Mutational analysis of a minibinder against an SRPBCC family protein

The surface covered by the binder lay on an SRPBCC family protein from a Planctomycetaceae bacterium. It comprised a loop containing glycine and proline, a leucine-rich helical stretch and a nearby arginine, and the 67-residue minibinder faced it with its first two helices. All structures and outcomes described here were computed, and none was measured.

Target sequence: MADFQAEVALCCTAEELFDFLVHPANLPKIMPTETPLEVIEAPERLEAGSLLTVDLDGFGPTQRLTYEVTSFDPPHSFSETMVKGPLGAWQHHRTITDGGGMVELVEKITFEPPTGLAGLLLTESRIEASLKSSFGHRHRRLRELLEAS

Starting binder sequence: GFERDVKIAAMSLAERLAAEGATPTPDQTSFTENYSRFLDYLASGDQREEAARTEVILRAQLKRQLQ

Predicted complex (target, then binder):
Amino acid sequence: MADFQAEVALCCTAEELFDFLVHPANLPKIMPTETPLEVIEAPERLEAGSLLTVDLDGFGPTQRLTYEVTSFDPPHSFSETMVKGPLGAWQHHRTITDGGGMVELVEKITFEPPTGLAGLLLTESRIEASLKSSFGHRHRRLRELLEAS
Amino acid sequence: GFERDVKIAAMSLAERLAAEGATPTPDQTSFTENYSRFLDYLASGDQREEAARTEVILRAQLKRQLQ
């Protein structure tokens, strides 16, 4: 079980950020161009127990992933776990803290590489490097989309 | 090109074996290990000779799979 964390500060309200993040239609808007994502099945707005199924490209064959929302505390936090996909485990907890006209988003991910041959390809270090790159991009996109110009 | 083809082959193999619950053969394991090593050499930025040698091996392995 490995850990990854990323943070970003945004000039928006906690409500604006939370609302953006819990609408699955917004997720493709923040994904890197080299790893595009398509929403296959999801509610319009996430809530506790929601299932989100996506197709993720850029890793060879398209990967169909299903996540379940396991905690939901608007506008402060929500979590998801991977219930179908290649990883042995995946938990993603988002915390939004309001402070003086800015909000801080902290994203904590714990994960386990797949077993078998897939684990030779999708190692801890490669997953961590991919997460670092992806979340750097996602956070730049969040700033572009949510901060006033 | 080669990098796309070998990526697809390696990822598809791993996905298929997991879905089937199948144990990889020594050749399948060797192919996957070589591709993993190739990725490490490319990421290092200074193991070009190692990457090139591994590519030769992967091309032969990939050719056998496509036949």

Each candidate was made from, and compared with, the working design, meaning the best binder up to that point. Mutated residues always belong to the binder.

1. The candidate with threonine in place of Lys7 and serine in place of Ile8 was predicted to bind far more weakly. In the first helix, Lys7 had hydrogen-bonded to the backbone of target Gly58 and rested against Phe59 and Gly60, while Ile8 had grazed Pro61. The candidate could not be placed reliably on the target, and the effects of the two mutations could not be separated.

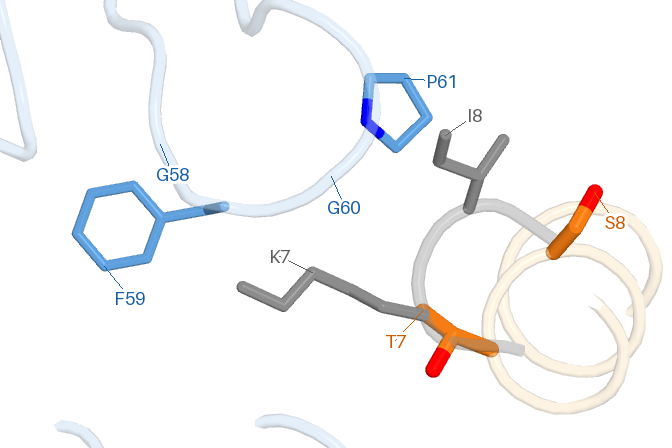
Threonine in place of Lys7 and serine in place of Ile8, with old side chains gray, new ones orange, and target Gly58, Phe59, Gly60 and Pro61 blue. Only one of the repeated predictions is pictured each time, with dashes for its possible hydrogen bonds; the text counts only contacts that most of the models share.

2. With serine in place of Ala14 and aspartate in place of Leu39, the predicted interface was much poorer. Ala14 had sat against target Leu117 and Ala118, and Leu39 against Arg126. No dependable binding mode emerged. Both mutations put polar groups where nonpolar side chains had packed, so either could have been responsible.

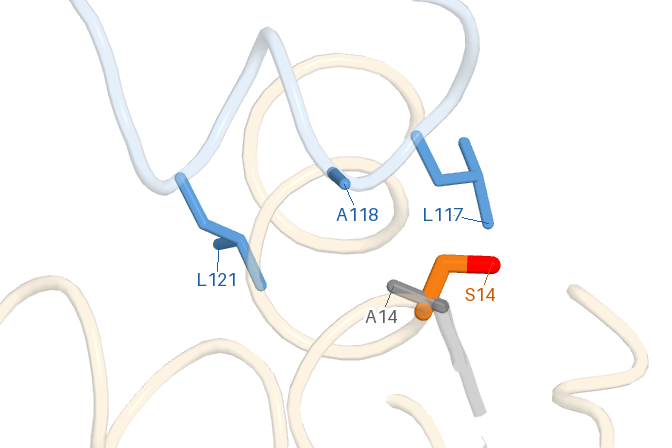
Serine in place of Ala14, overlaid on the working design beside target Leu117, Ala118 and Leu121.

3. For the binder carrying asparagine in place of Asp40, the computed association was strongly disfavored. Asp40, in the second helix, had formed a salt bridge with target Arg126, and the mutant found no convincing position on the target. Asparagine keeps roughly the shape of aspartate but is neutral, which suggested that the charge itself mattered.

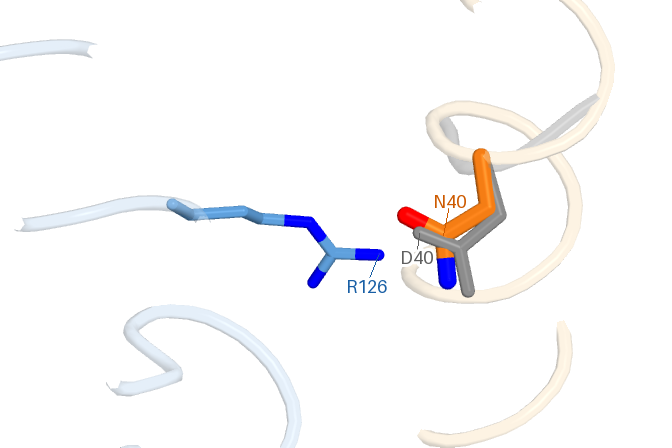
Asparagine in place of Asp40, overlaid on the working design beside target Arg126.

4. Tyrosine in place of Leu39 yielded a much looser predicted binder. The leucine had lain against target Arg126, and the new complex was too uncertain to interpret. A large, rigid ring may have fitted poorly beside an arginine that also engaged binder Ser36 and Asp40.

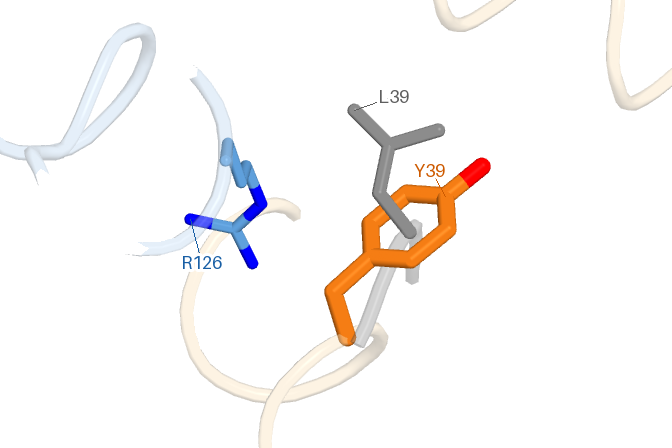
Tyrosine in place of Leu39, with target Arg126.

5. Glutamine in place of Glu15 was predicted to improve binding greatly. The glutamate, in the first helix, had only brushed target Pro61 and Gln63, whereas glutamine hydrogen-bonded to Gln63, and binder Met11 gained contact with target Leu122. An amide can donate hydrogen bonds as well as accept them, and is easier to withdraw from water than a carboxylate, which plausibly explained the gain. This candidate replaced the start as the working design.

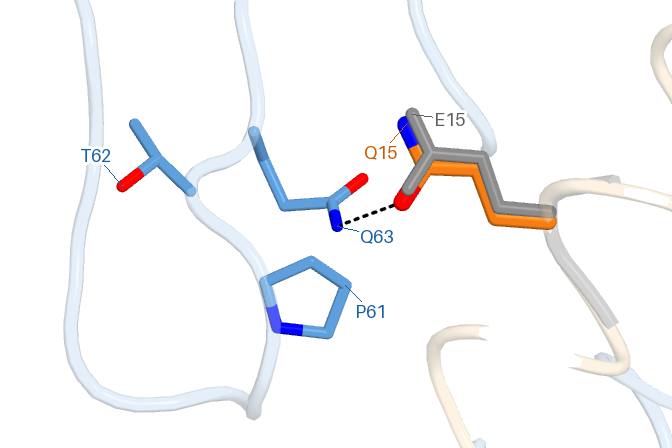
Glutamine in place of Glu15, with target Pro61, Thr62 and Gln63.

6. The modelled interface with leucine in place of Ser36 was far worse than that of the working design. From the second helix, Ser36 had hydrogen-bonded to the backbone of target Leu120 and, through both side chain and backbone, to Arg126. No reliable complex was obtained, probably because leucine lacks the hydroxyl and adds bulk at a close polar junction.

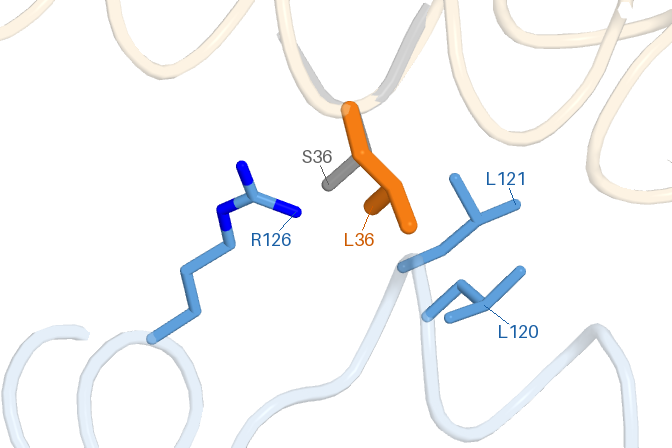
Leucine in place of Ser36, overlaid on the working design beside target Leu120, Leu121 and Arg126.

7. With methionine in place of Ala10, association was expected to be much less favorable. Ala10, in the first helix, had made only glancing contact with target Leu121, and the candidate's placement was uncertain. Light contact need not imply spare room, and the longer side chain may have crowded the interface or the binder's own helices.

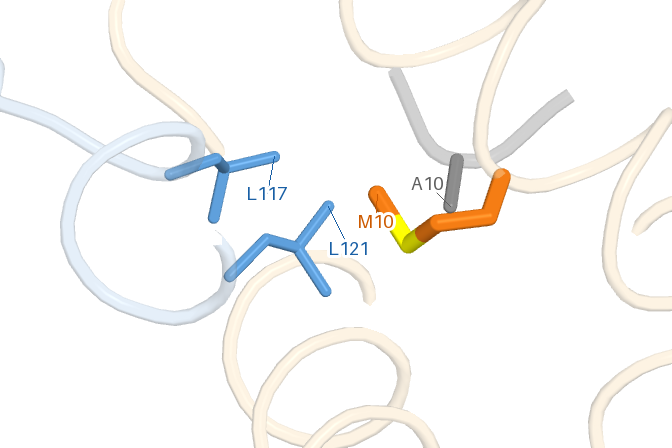
Methionine in place of Ala10, with target Leu117 and Leu121.

8. Methionine in place of Thr29, together with isoleucine in place of Thr32, gave a tighter predicted binder. Met29 packed against target Leu117, which Thr29 had scarcely reached, and Ile32 kept the contacts of Thr32 with Leu117, Leu120 and Leu121. A more hydrophobic second helix presumably suited these leucines, although neither mutation was tested alone. Binder Met11 lost contact with target Gly60, as did binder Leu13 and Leu17 with target Leu117. Both mutations were carried forward.

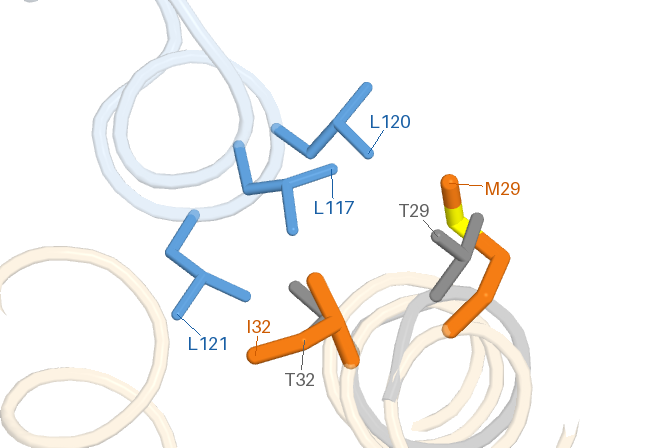
Isoleucine in place of Thr32 and methionine in place of Thr29, with target Leu117, Leu120 and Leu121.

9. Glutamate in place of Lys7 and asparagine in place of Ser36 were predicted to weaken binding severely. Glu7 hydrogen-bonded to the backbone of target Gly60 but gave up Gly58 and Phe59. Asn36 kept the bonds to target Arg126 but lost the one to the Leu120 backbone. Binder Ile32 also parted from target Leu120, and binder Met11 from target Pro61. The result fitted a need for serine at position 36, though Glu7 may have contributed.

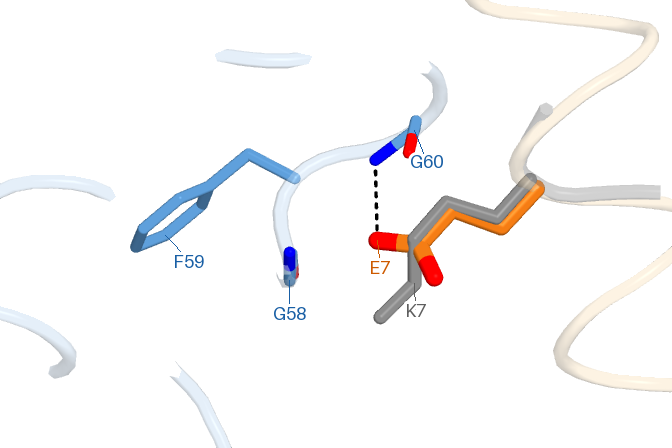
Glutamate in place of Lys7, with target Gly58, Phe59 and Gly60.

10. The computed interface for leucine in place of Ile32 and proline in place of Arg48 was much worse. Leu32 retained target Leu117 but lost Leu120 and Leu121, although binder Met11 regained target Gly60 and binder Leu17 regained target Leu117. Position 48 had no lasting target contact in either form. Altered branching at position 32 may have spoiled the fit, or proline may have disrupted the third helix.

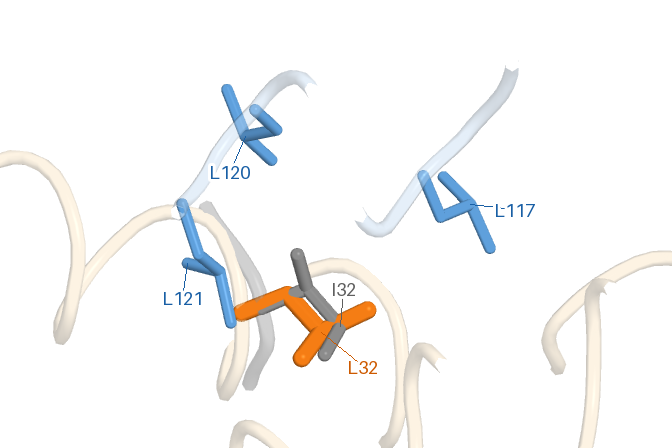
Leucine in place of Ile32, with target Leu117, Leu120 and Leu121.

11. For the candidate with tyrosine in place of Gln15, the predicted association was disfavored. The ring spread across target Pro61, Gln63, Pro86 and Ala118, but the hydrogen bond to Gln63 disappeared. Binder Met11 shifted from target Pro61 to Gly60, and binder Leu17 returned to target Leu117. Broader packing apparently did not repay the interactions lost.

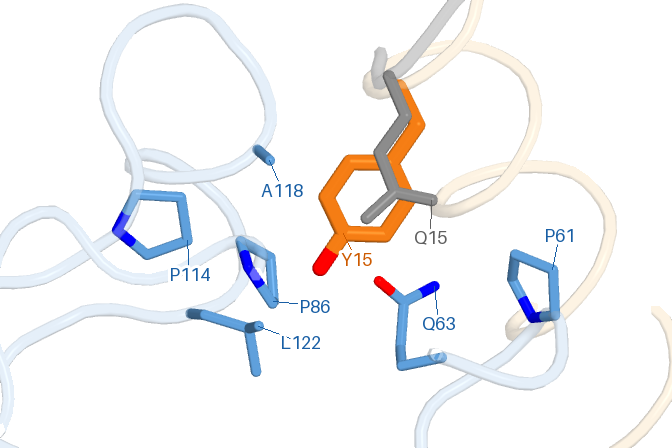
Tyrosine in place of Gln15, with target Pro61, Gln63, Pro86, Pro114, Ala118 and Leu122.

12. Tyrosine in place of Gln15, combined with aspartate in place of Pro26, produced a looser modelled binder. Tyr15 again traded the hydrogen bond for packing, and binder Met11 again moved from target Pro61 to Gly60. Position 26, in the second helix, did not steadily engage the target as either residue, and so seemed to offer no remedy.

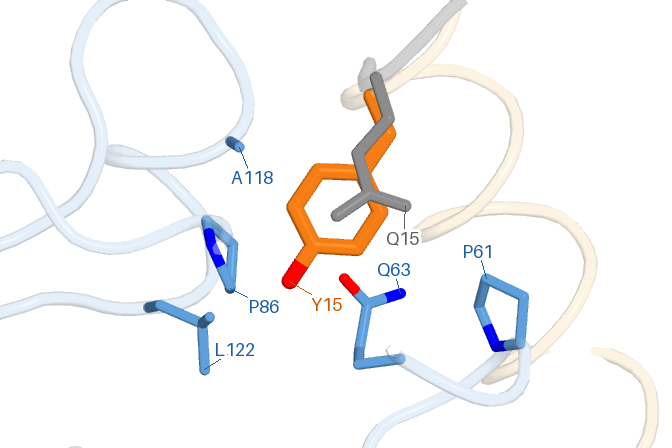
Tyrosine in place of Gln15, with target Pro61, Gln63, Pro86, Ala118 and Leu122.

13. Tyrosine in place of Gln15, combined with aspartate in place of Ala18, was predicted to improve binding. Tyr15 packed as before. Ala18, in the first helix, had made no persistent contact, but Asp18 lay against target Gly116 and Leu117 and hydrogen-bonded to the backbones of Leu117 and Ala118. Binder Met11 recovered target Gly60, and binder Leu17 recovered target Leu117. Because tyrosine alone had been unfavorable, the gain could be assigned to aspartate, which probably capped the free backbone NH groups at the start of the target helix. Both mutations entered the working design.

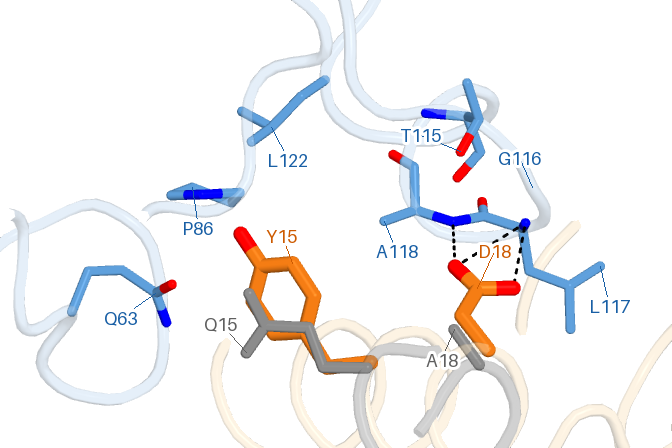
Tyrosine in place of Gln15 and aspartate in place of Ala18, with target residues including Gln63, Gly116, Leu117 and Ala118.

14. With alanine in place of Lys7 and glutamine in place of Tyr15, the predicted interface was better than that of the working design. Gln15 exchanged the ring's packing for the hydrogen bond to target Gln63. Ala7 gave up target Gly58 and Phe59 and merely skimmed Gly60 and Pro61, while binder Met11 lost target Gly60. The earlier comparison at position 15 made glutamine a plausible source of the gain, although it was not isolated here, and the lysine contacts appeared dispensable. Both mutations were kept.

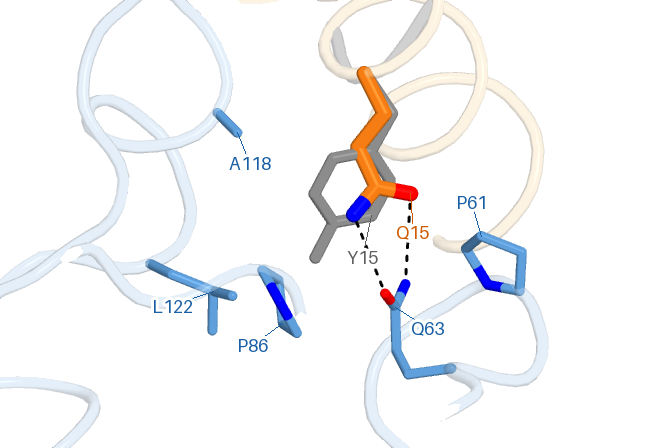
Glutamine in place of Tyr15, with target Pro61, Gln63, Pro86, Ala118 and Leu122.

15. For the binder carrying arginine in place of Gln15 and leucine in place of Asp18, the modelled association was heavily disfavored. Arg15 only grazed target Pro61, Thr62 and Gln63, Leu18 only grazed target Thr115, and binder Leu17 lost target Leu117. The hydrogen bonds to target Gln63 and to the Leu117 and Ala118 backbones vanished together, which probably accounted for the decline.

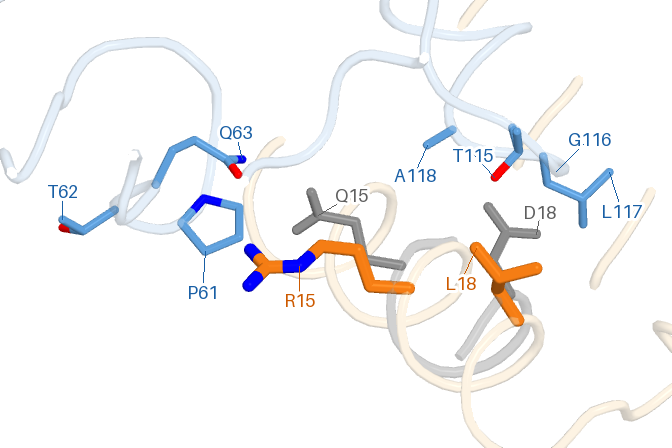
Arginine in place of Gln15 and leucine in place of Asp18, with target Pro61 to Gln63 and Thr115 to Ala118.

16. Threonine in place of Ile8 and tryptophan in place of Asp40 yielded a looser predicted binder. Ile8 had by now settled against target Gly60 and Pro61, of which Thr8 kept only Pro61. Trp40 reduced the salt bridge with target Arg126 to a marginal contact, and binder Ser36 lost its side-chain bond to that arginine. This agreed with a need for negative charge at position 40, though reduced loop packing may also have counted.

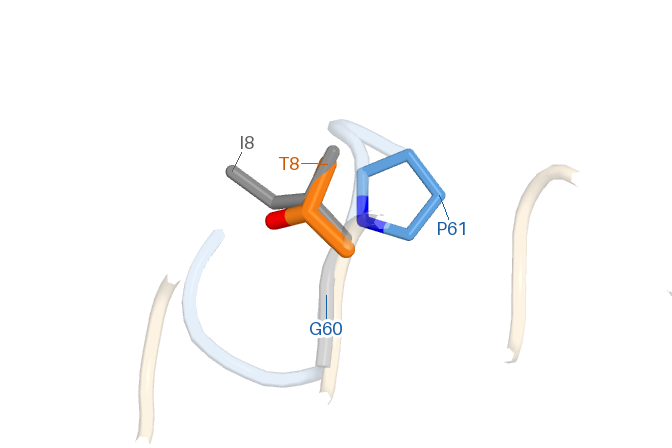
Threonine in place of Ile8, with target Gly60 and Pro61.

17. Leucine in place of Ala14 and tyrosine in place of Asp40 were expected to worsen binding greatly. Leu14 reached target Leu121 in addition to Leu117 and Ala118, but binder Met29 and Ile32 both lost target Leu117, and Ile32 also lost Leu120. The larger residue may have wedged the second helix away from the leucines. Tyr40, however, forfeited the salt bridge and hardly met target Arg126, so neither mutation could be blamed alone.

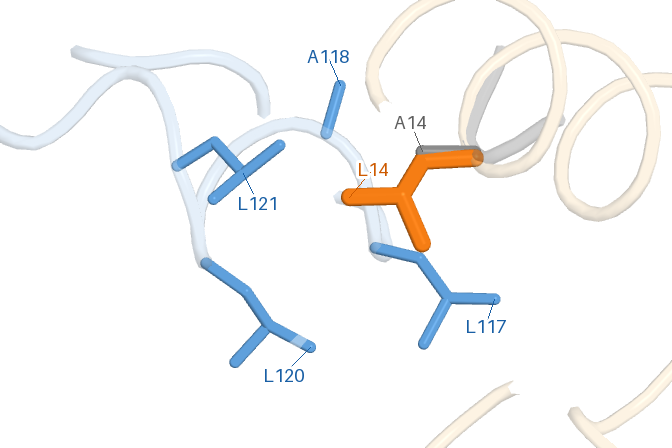
Leucine in place of Ala14, with target Leu117, Ala118, Leu120 and Leu121.

18. The computed interface for arginine in place of Ala7 and glutamate in place of Asp27 was about equal to that of the working design. Arg7 restored the former lysine contacts, bonding to the backbone of target Gly58 and resting on Phe59 and Gly60, while position 27 remained without a stable target contact. The added contacts brought no evident benefit, for reasons the structure did not reveal, and neither mutation was kept.

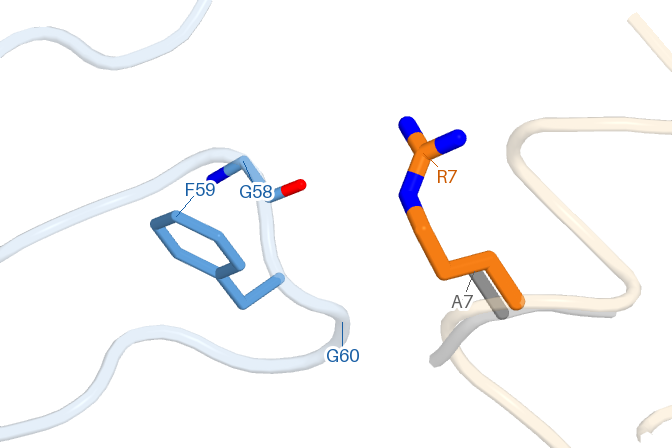
Arginine in place of Ala7, with target Gly58, Phe59 and Gly60.

The best design overall was candidate 14, whose interface was confidently modelled and whose predicted binding was far better than that of the start. It carried alanine in place of Lys7, glutamine in place of Glu15, aspartate in place of Ala18, methionine in place of Thr29 and isoleucine in place of Thr32.

Final binder sequence: GFERDVAIAAMSLAQRLDAEGATPTPDQMSFIENYSRFLDYLASGDQREEAARTEVILRAQLKRQLQ

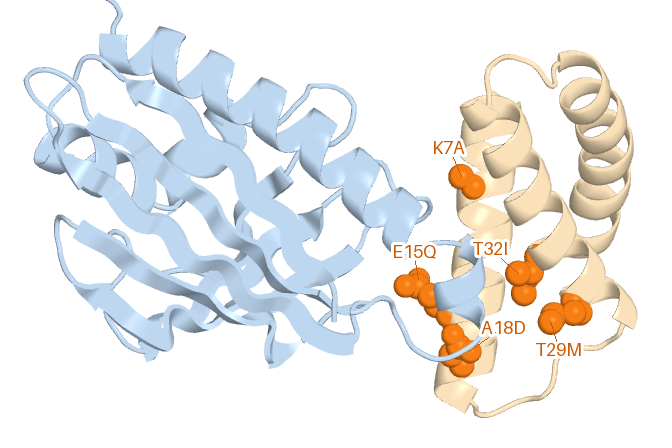
The whole final complex, with the target pale blue, the binder pale orange and the side chains that differ from the start as orange spheres.

Taken together, the predictions favored a closely fitted hydrophobic face over target Leu117, Leu120, Leu121 and Leu122. The binder supplied it through Met11, Ala14, Leu17, Pro24, Met29, Ile32 and Tyr35, while its Ile8 and Met11 covered the target loop around Pro61. Around this face, the predictions favored specific polar side chains on the binder: a neutral amide at position 15 for target Gln63, aspartate at 18 for the Leu117 and Ala118 backbones, serine at 36 for the Leu120 backbone and Arg126, and aspartate at 40 for Arg126, with Leu39 packed alongside. Binder position 7 did not need a long basic side chain.

The predictions argued most directly against removing the charge at binder position 40, enlarging Ala10 or Ser36, placing glutamate at 15, and placing tyrosine at 15 or 39. Evidence from paired mutations also discouraged replacing Ile8, Ala14, Asp18 or Ile32, or introducing aspartate at 39 or proline at 48. Extra contact alone did not ensure better predicted binding, and the favored designs combined packing over the target's leucines with intact hydrogen bonds at their edges.